Mutating a minibinder against an archaeal SCP2 domain-containing protein

Target sequence: MTDLITVFEPICREVEGQIKGALGGLAGIVVKSYLPQHWIFVTETETVTFAVDSKGNASVANGTSASPDVIIGIDHKYLTEALKTRTRPSFDPKTFDLKFHTAKGRTAFNFIRKRLGL

Starting binder: SSSSEKRARRIIEKLIKIAAKLIAKLEKMEEEGGDEEEIEELEEELEETMELAFYYEYNYLPP

In silico complex, binder last:
């Protein structure tokens, strides 16, 4: 079973590239208003936090965040397969335990997952 | 070139203004505990607005 930090590493690089590109464009002020973002993924074996800071740097770390925007309860194998294959509609809200802690979290989550092919 | 680019910039600017208004409304509804169905509709509208703004930027403006 591959750990989530390893699985998220290429995802972080891709998100970082896309977000930094968007921050540099005409819509950058809107994109900036949605940052930072903290998404907690809770699985049966691991809990990790995926984060994008206000400059568009993306990272993942073990554990939780004190100020999460989204909390996602999801099966570990399902998450790793979805992130590796990028098959829609892997993150259908009706199939996961999604808790949106902020309005900006809901919008950012749906926007970013669709752009990743999720 | 400059004509279609100028039109695209105007369209993007209008879309950004719409997005800013949607964001302001969503923030107010979060503070006041607004209706969940209306929040979802506004979030969808915001997403569509931003996708369209990115579409014009990508397809009609230089890198």
């Amino acid at each position: 079973m591959t750990d989530l930090i390893t699985v998220f590493e290429p995802i972080c690089r891709e998100v970082e590239g896309q977000i930094k590109g968007a921050l540099g464009g005409l819509a950058g002020i809107v994109v900036k208003s949605y940052l930072p973002q903290h998404w907690i993924f809770v699985t049966e074996t691991e809990t990790v936090t995926f984060a994008v800071d206000s400059k568009g740097n993306a990272s993942v770390a073990n554990g939780t965040s004190a100020s999460p925007d989204v909390i996602i309860g999801i099966d570990h194998k399902y998450l790793t397969e979805a992130l590796k294959t990028r098959t829609r509609p892997s993150f259908d809200p009706k199939t996961f335990d999604l808790k949106f802690h902020t309005a900006k979290g809901r919008t950012a989550f749906n926007f970013i997952r669709k752009r990743l092919g999720l | 070139s400059s004509s279609s680019e100028k039109r695209a910039r105007r369209i993007i600017e209008k879309l950004i203004k719409i997005a800013a208004k949607l964001i302001a409304k969503l923030e107010k509804m979060e503070e006041e505990g607004g209706d969940e169905e209306e929040i979802e509709e506004l979030e969808e509208e915001l997403e569509e607005t931003m996708e369209l703004a990115f579409y014009y930027e990508y397809n009609y403006l230089p890198p």

The target site combines a largely nonpolar patch (Ala22, loop residues Gly25 and Leu26, Ala27, Ile29, Val30, Val31, Tyr34) with a helical, positively charged stretch (Ala103, Lys104, Arg106, Thr107, Asn110, Phe111, Lys114, Arg115). The binder meets it with two helices, and every mutation is in the binder. All structures and binding effects here are predicted, not measured.

1. Q: Ala20 in helix 1 has no lasting target contact, while Leu46 in helix 2 rests against target Tyr34. What do Ala20 to Gln and Leu46 to Phe do? A: The modelled interface improves greatly, and both are kept. Phe46 spans target Val30, Tyr34 and Thr107, and Gln20 grazes target Ile29 and Val30. Binder Met50 gains target Phe111, while binder Phe54 loses target Val31. Fuller coverage of this patch may explain the gain, though neither mutation is isolated.

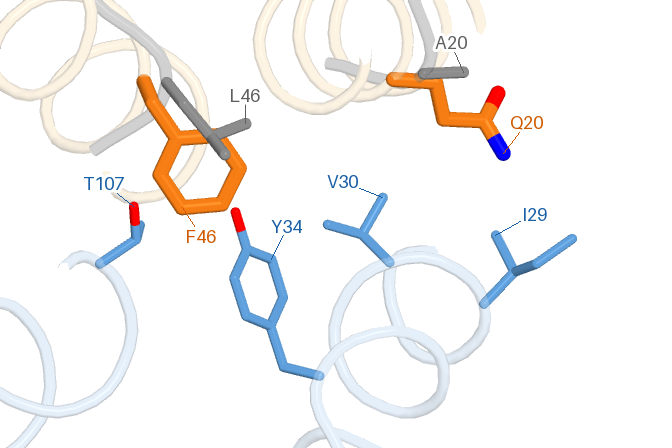
Leu46 to Phe and Ala20 to Gln near target Ile29, Val30, Tyr34 and Thr107, with old side chains gray, new ones orange and target residues blue. Each close-up shows one of several predicted models, with close polar atoms joined by dashes; the discussion ignores those that don't recur across predictions.

2. Q: Gln20 grazes target Ile29 and Val30, Glu30 lies against target Ala103, and Glu40 brushes target Arg106. How do Gln20 to Ser, Glu30 to Tyr and Glu40 to Arg fare? A: Predicted binding is weaker than for the best design so far. Tyr30 adds contact with target Arg106, but Arg40 finds no partner, and binder Glu27 loses its salt bridge to target Lys104. Replacing two acids, one with a base, probably suits this positive surface poorly.

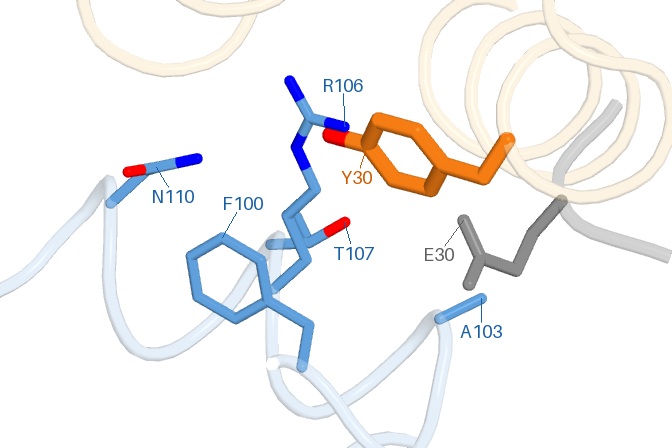
Glu30 to Tyr near target Ala103, Arg106 and Thr107.

3. Q: Arg9 in helix 1 skims target Leu26, and Tyr58 in helix 2 has no stable target contact. What follows from Arg9 to Thr and Tyr58 to Lys? A: The mutant ranks higher and becomes the best design so far. Thr9 still skims target Leu26 and Lys58 remains unengaged, so the contacts do not explain the gain.

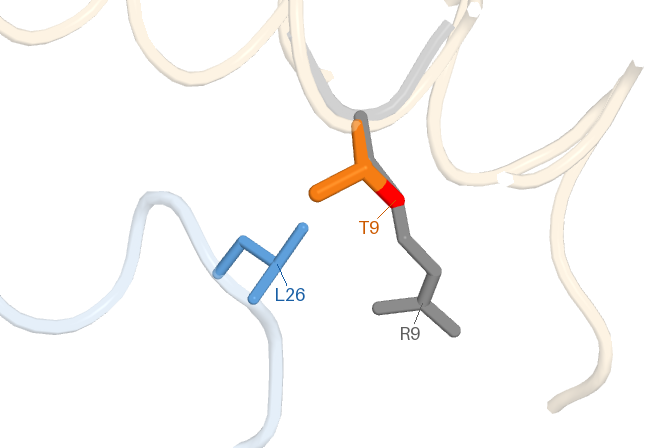
Arg9 to Thr beside target Leu26.

4. Q: Glu13 and Glu31, both in helix 1, have no regular target partner. What happens with Glu13 to Asn and Glu31 to Asn? A: Predicted binding is essentially unchanged, and neither is kept. The asparagines are equally unengaged, suggesting that these two charges contribute little.

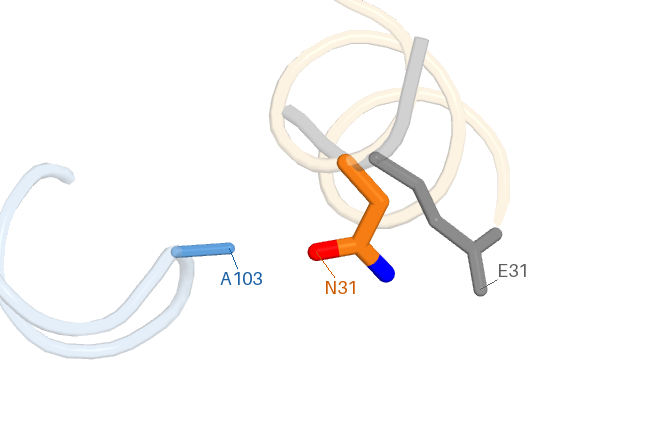
Glu31 to Asn near target Ala103.

5. Q: Glu13 sits away from the target, and Glu30 touches target Ala103. What if Glu13 to Asn accompanies Glu30 to Val? A: The mutant ranks about level and is set aside. Val30 keeps the contact, which apparently needs no charge. Binder Glu27 settles against target Ala103 and Lys104, while binder Glu43 loses hydrogen bonds to target Thr107 and Asn110, so gains and losses may cancel.

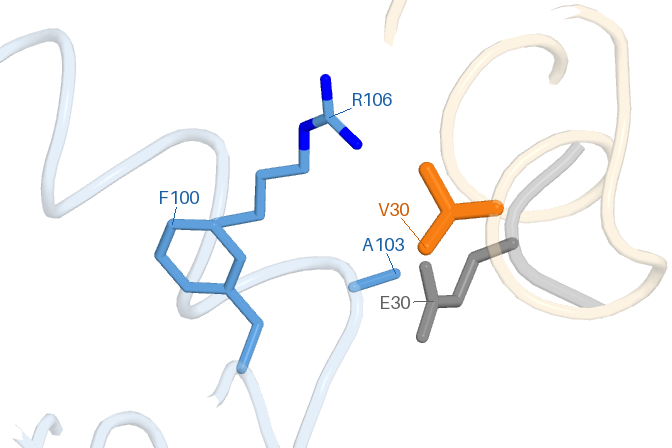
Glu30 to Val near target Phe100, Ala103 and Arg106.

6. Q: Binder Leu26 in helix 1 brushes target Thr107, Glu30 touches target Ala103, and Glu40 currently has no firm partner. How do Leu26 to Ile, Glu30 to Val and Glu40 to Asp perform? A: This is expected to be a stronger binder, and all three carry forward. Ile26 and Val30 retain the old contacts, while Asp40 forms a salt bridge with target Arg106. Binder Glu27 trades its bridge to target Lys104 for contact with that residue and target Ala103. Since Val30 brought no gain in mutant 5, Ile26, Asp40 or the combination may be responsible.

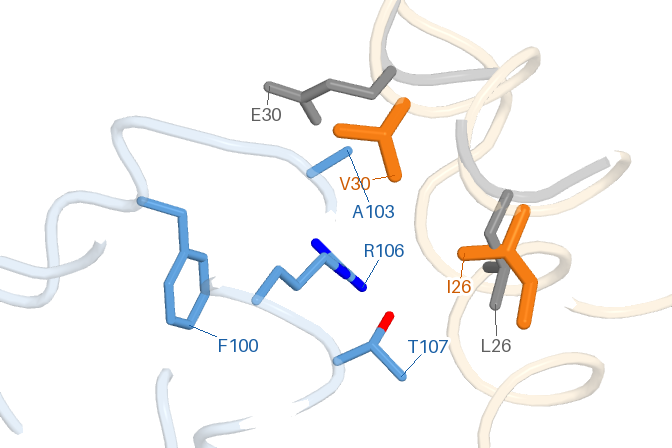
Glu30 to Val and Leu26 to Ile near target Ala103, Arg106 and Thr107.

7. Q: Gln20 grazes target Ile29 and Val30, and Phe46 covers target Val30, Tyr34 and Thr107. What do Gln20 to Glu and Phe46 to Glu do? A: Predicted binding holds about steady, and neither is adopted. Glu20 behaves like Gln20, while Glu46 hydrogen-bonds to target Tyr34. That bond, perhaps with the added negative charge, may offset the lost packing, so a ring at position 46 is not the only option.

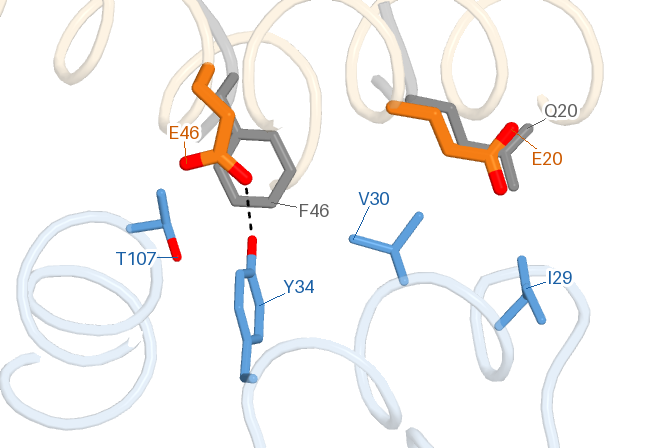
Phe46 to Glu and Gln20 to Glu near target Ile29, Val30, Tyr34 and Thr107.

8. Q: In helix 2, Ile39 leans on target Arg106, while Glu43 salt-bridges that arginine and hydrogen-bonds to target Thr107 and Asn110. What comes of Ile39 to Ser and Glu43 to Trp? A: The modelled interface deteriorates sharply. Ser39 loses contact, and Trp43 touches all three target residues without making the polar bonds. Bulk probably cannot replace the carboxylate, although the lost isoleucine may also matter.

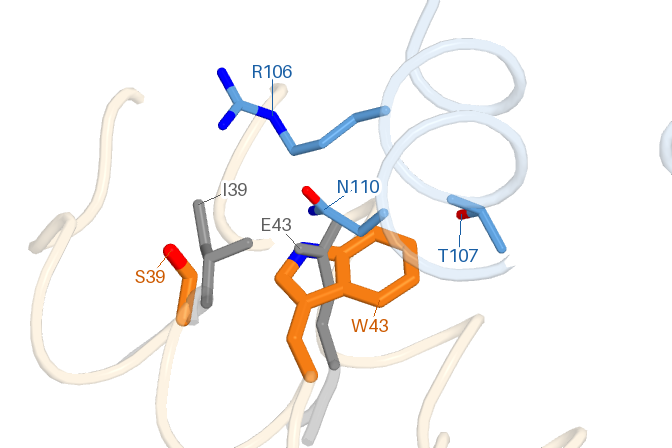
Glu43 to Trp and Ile39 to Ser near target Arg106, Thr107 and Asn110.

9. Q: Glu43 bonds to target Arg106, Thr107 and Asn110, and Glu51 in helix 2 touches target Phe111 and salt-bridges target Arg115. How do Glu43 to Thr and Glu51 to Ala fare? A: The pair is expected to reduce affinity greatly. Thr43 reaches only target Asn110, Ala51 disengages, and binder Met50 loses target Phe111. These short, neutral side chains probably cannot replace the glutamates' reach or charge.

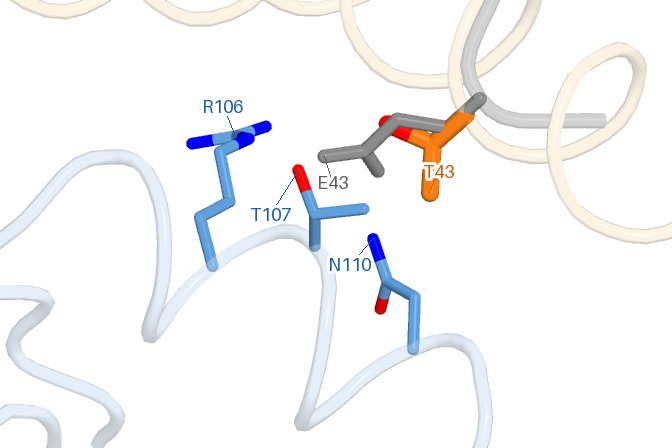
Glu43 to Thr near target Arg106, Thr107 and Asn110.

10. Q: Ile16 in helix 1 nestles against target Leu26, Ala27 and Val30. What does Ile16 to Val do? A: The ranking hardly moves, and Ile16 stays. Valine retains only target Ala27, but binder Ala19 picks up target Val30, possibly compensating for the missing carbon.

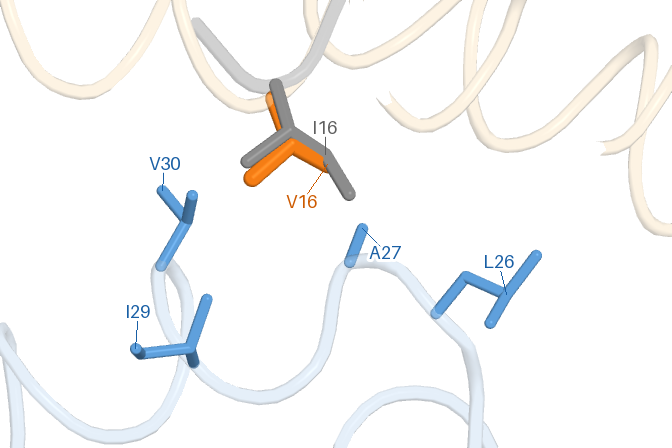
Ile16 to Val near target Leu26, Ala27, Ile29 and Val30.

11. Q: Ile23 in helix 1 rests on target Tyr34, and Glu43 bonds to target Arg106, Thr107 and Asn110. What about Ile23 to Met with Glu43 to Tyr? A: Predicted binding is much weaker. Met23 preserves its contact, but Tyr43 lies against target Arg106 and Thr107 without polar bonds, and binder Ile39 loses that arginine. Loss of Glu43 is shared with mutants 8 and 9, making it the likeliest cause, though it is never changed alone.

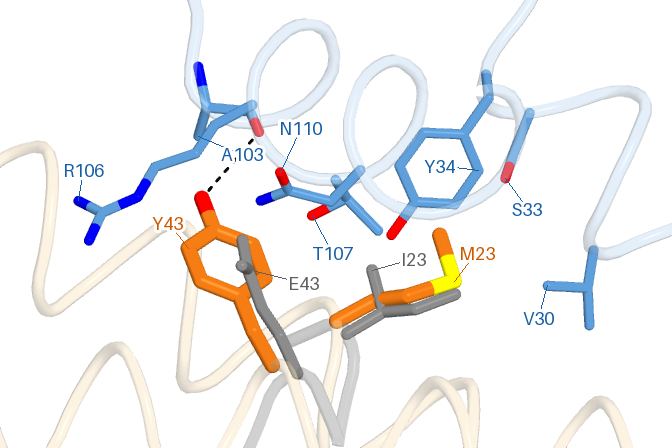
Glu43 to Tyr and Ile23 to Met near target Tyr34, Arg106, Thr107 and Asn110.

12. Q: Phe46 covers target Val30, Tyr34 and Thr107, while Glu51 touches target Phe111 and pairs with target Arg115. What results from Phe46 to Tyr and Glu51 to Met? A: The modelled interface is about as good as before, and neither is kept. Tyr46 adds target Phe111, which binder Phe54 loses. Met51 touches both former partners without a salt bridge, suggesting that a long side chain can serve here without charge.

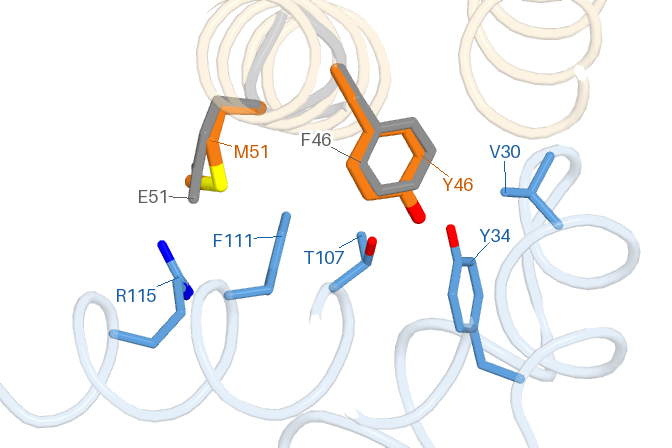
Phe46 to Tyr and Glu51 to Met near target Val30, Tyr34, Phe111 and Arg115.

13. Q: Ile12 in helix 1 contacts target Leu26, while in helix 2 Glu36 salt-bridges target Arg106 and Ile39 leans on it. How do Ile12 to Ala, Glu36 to Asp and Ile39 to Trp perform? A: The mutant ranks far lower. Ala12 and Asp36 hardly reach their partners. Trp39 meets target Ala103 and Arg106, while binder Glu27 loses target Ala103 and Lys104. Lost reach, crowding by tryptophan or both could be responsible.

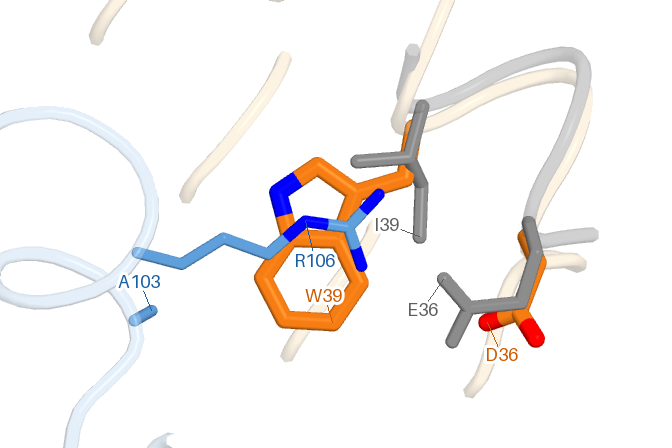
Ile39 to Trp and Glu36 to Asp near target Ala103 and Arg106.

14. Q: In helix 2, Glu47 touches target Phe111 and salt-bridges target Lys114, while Glu57 lies against target Gly25 and hydrogen-bonds to the backbone of target Leu26. What do Glu47 to Asn and Glu57 to Pro do? A: This is expected to be a far weaker binder. Its placement is too uncertain for new contacts to be read. Asparagine lacks the charge for a salt bridge, and proline cannot make a side-chain hydrogen bond and may distort the helix, so either could contribute.

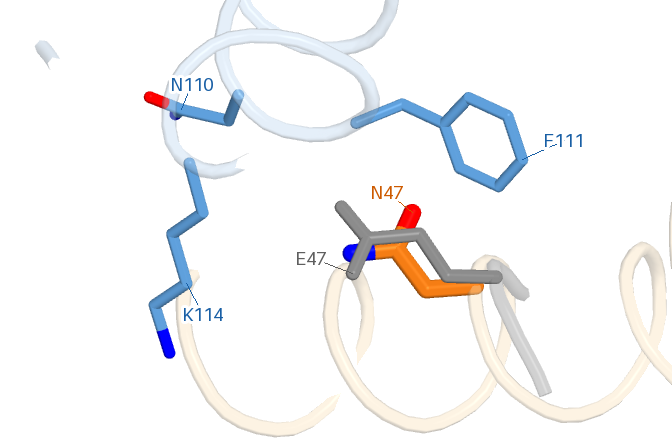
Glu47 to Asn near target Asn110, Phe111 and Lys114.

15. Q: Lys21 in helix 1 makes no lasting target contact. What is the effect of Lys21 to Arg? A: Predicted binding stays much the same, and Lys21 remains. Arginine preserves the charge and is also unengaged, which probably explains the indifference.

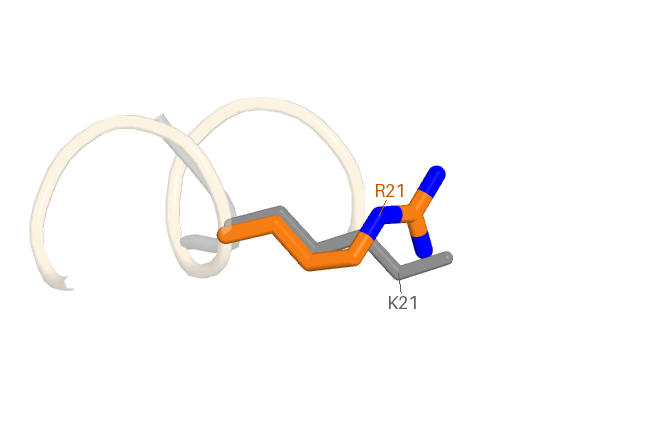
Lys21 to Arg, with no target residue close enough to draw.

16. Q: Ile12 contacts target Leu26, and Ile23 rests on target Tyr34. What happens with Ile12 to Ser and Ile23 to Tyr? A: The modelled interface deteriorates greatly. Tyr23 touches target Tyr34, Lys104 and Thr107 and hydrogen-bonds to the backbone of target Ser33, but Ser12 only skims target Leu26. As in mutant 13, shrinking Ile12 may be costly. The large ring may also unsettle its neighbours, since binder Glu27 and Glu43 lose some packing.

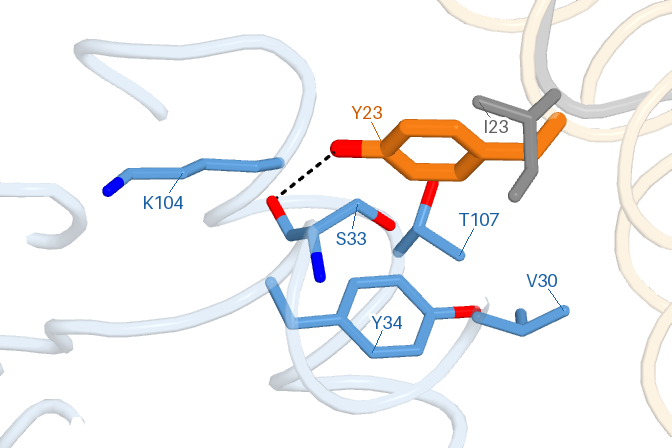
Ile23 to Tyr near target Ser33, Tyr34, Lys104 and Thr107.

17. Q: With Ile23 resting on target Tyr34, what does Ile23 to Ser do alone? A: It is expected to enhance affinity and joins the best design so far. Ser23 keeps the contact and adds a hydrogen bond to target Tyr34, while binder Ala19 gains target Val30. A small hydroxyl side chain probably suits the tyrosine and lets the helix sit closer.

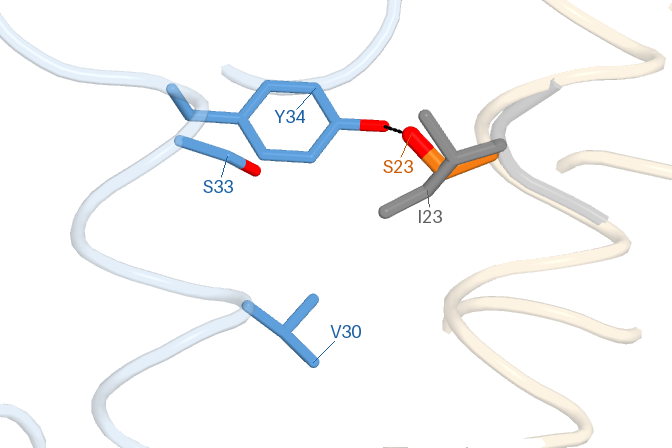
Ile23 to Ser near target Val30, Ser33 and Tyr34.

18. Q: Asp40 in helix 2 salt-bridges target Arg106. How does Asp40 to Gln fare? A: The mutant ranks about the same, and Asp40 stays. Gln40 merely brushes the arginine, binder Ile39 loses it, and binder Glu43 loses target Thr107. This bridge seems dispensable, perhaps because binder Glu36 and Glu43 already pair with that arginine.

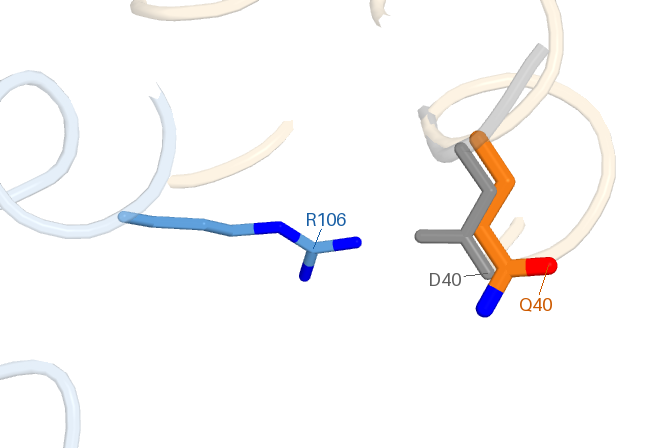
Asp40 to Gln beside target Arg106.

19. Q: Binder Glu27 in helix 1 lies against target Ala103 and Lys104. What does Glu27 to Ala do? A: Predicted binding is little changed, and the mutation is not kept. Alanine only grazes target Ala103, so the glutamate's contacts appear to add little.

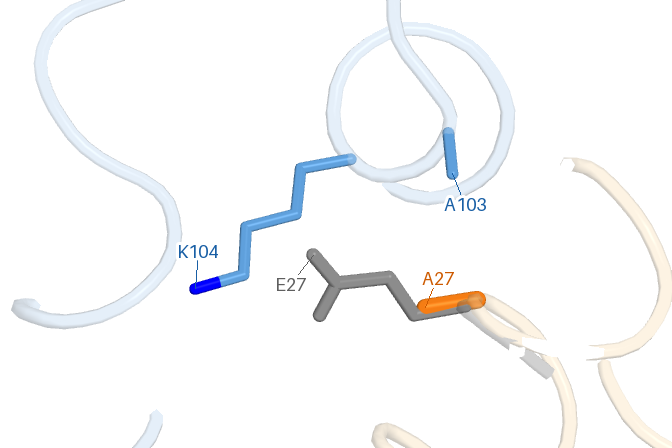
Glu27 to Ala near target Ala103 and Lys104.

The best design overall is mutant 17, which carries Arg9 to Thr, Ala20 to Gln, Ile23 to Ser, Leu26 to Ile, Glu30 to Val, Glu40 to Asp, Leu46 to Phe and Tyr58 to Lys. It ranks far above the start, with a confidently predicted interface.

Final binder: SSSSEKRATRIIEKLIKIAQKLSAKIEKMVEEGGDEEEIDELEEEFEETMELAFYYEKNYLPP

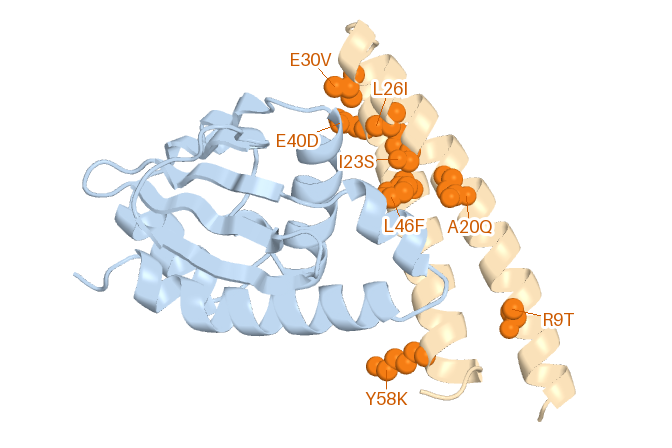
The final complex, with the target pale blue, the binder pale orange and side chains that differ from the start as orange spheres.

Against the target's nonpolar patch and Phe111, the predictions favor hydrophobic binder residues: Ile12, Ile16 or Val16, Ala19, Met50 and Phe54, although Ala19, Met50 and Phe54 are never varied. Target Tyr34 is best served by a small hydrogen-bonding Ser23, alongside Phe46 or, in the combinations tried, Tyr46 or Glu46.

Against the positive stretch, they favor long acidic side chains. The case is strongest for binder Glu43, which ties together target Arg106, Thr107 and Asn110. Binder Glu36 and Ile39 also engage target Arg106, Glu47 pairs with target Lys114, and position 51 seems to need length more than charge. Binder Glu57 holds the target's loop backbone.

The changes to avoid are replacing Glu43, shrinking Ile12, placing bulky rings at 23 or 39, shortening Glu36, Glu47 or Glu51, and introducing Arg40 or Pro57, though all this evidence comes from combined mutations. Binder positions 13, 21, 27 and 31 tolerate the substitutions tried.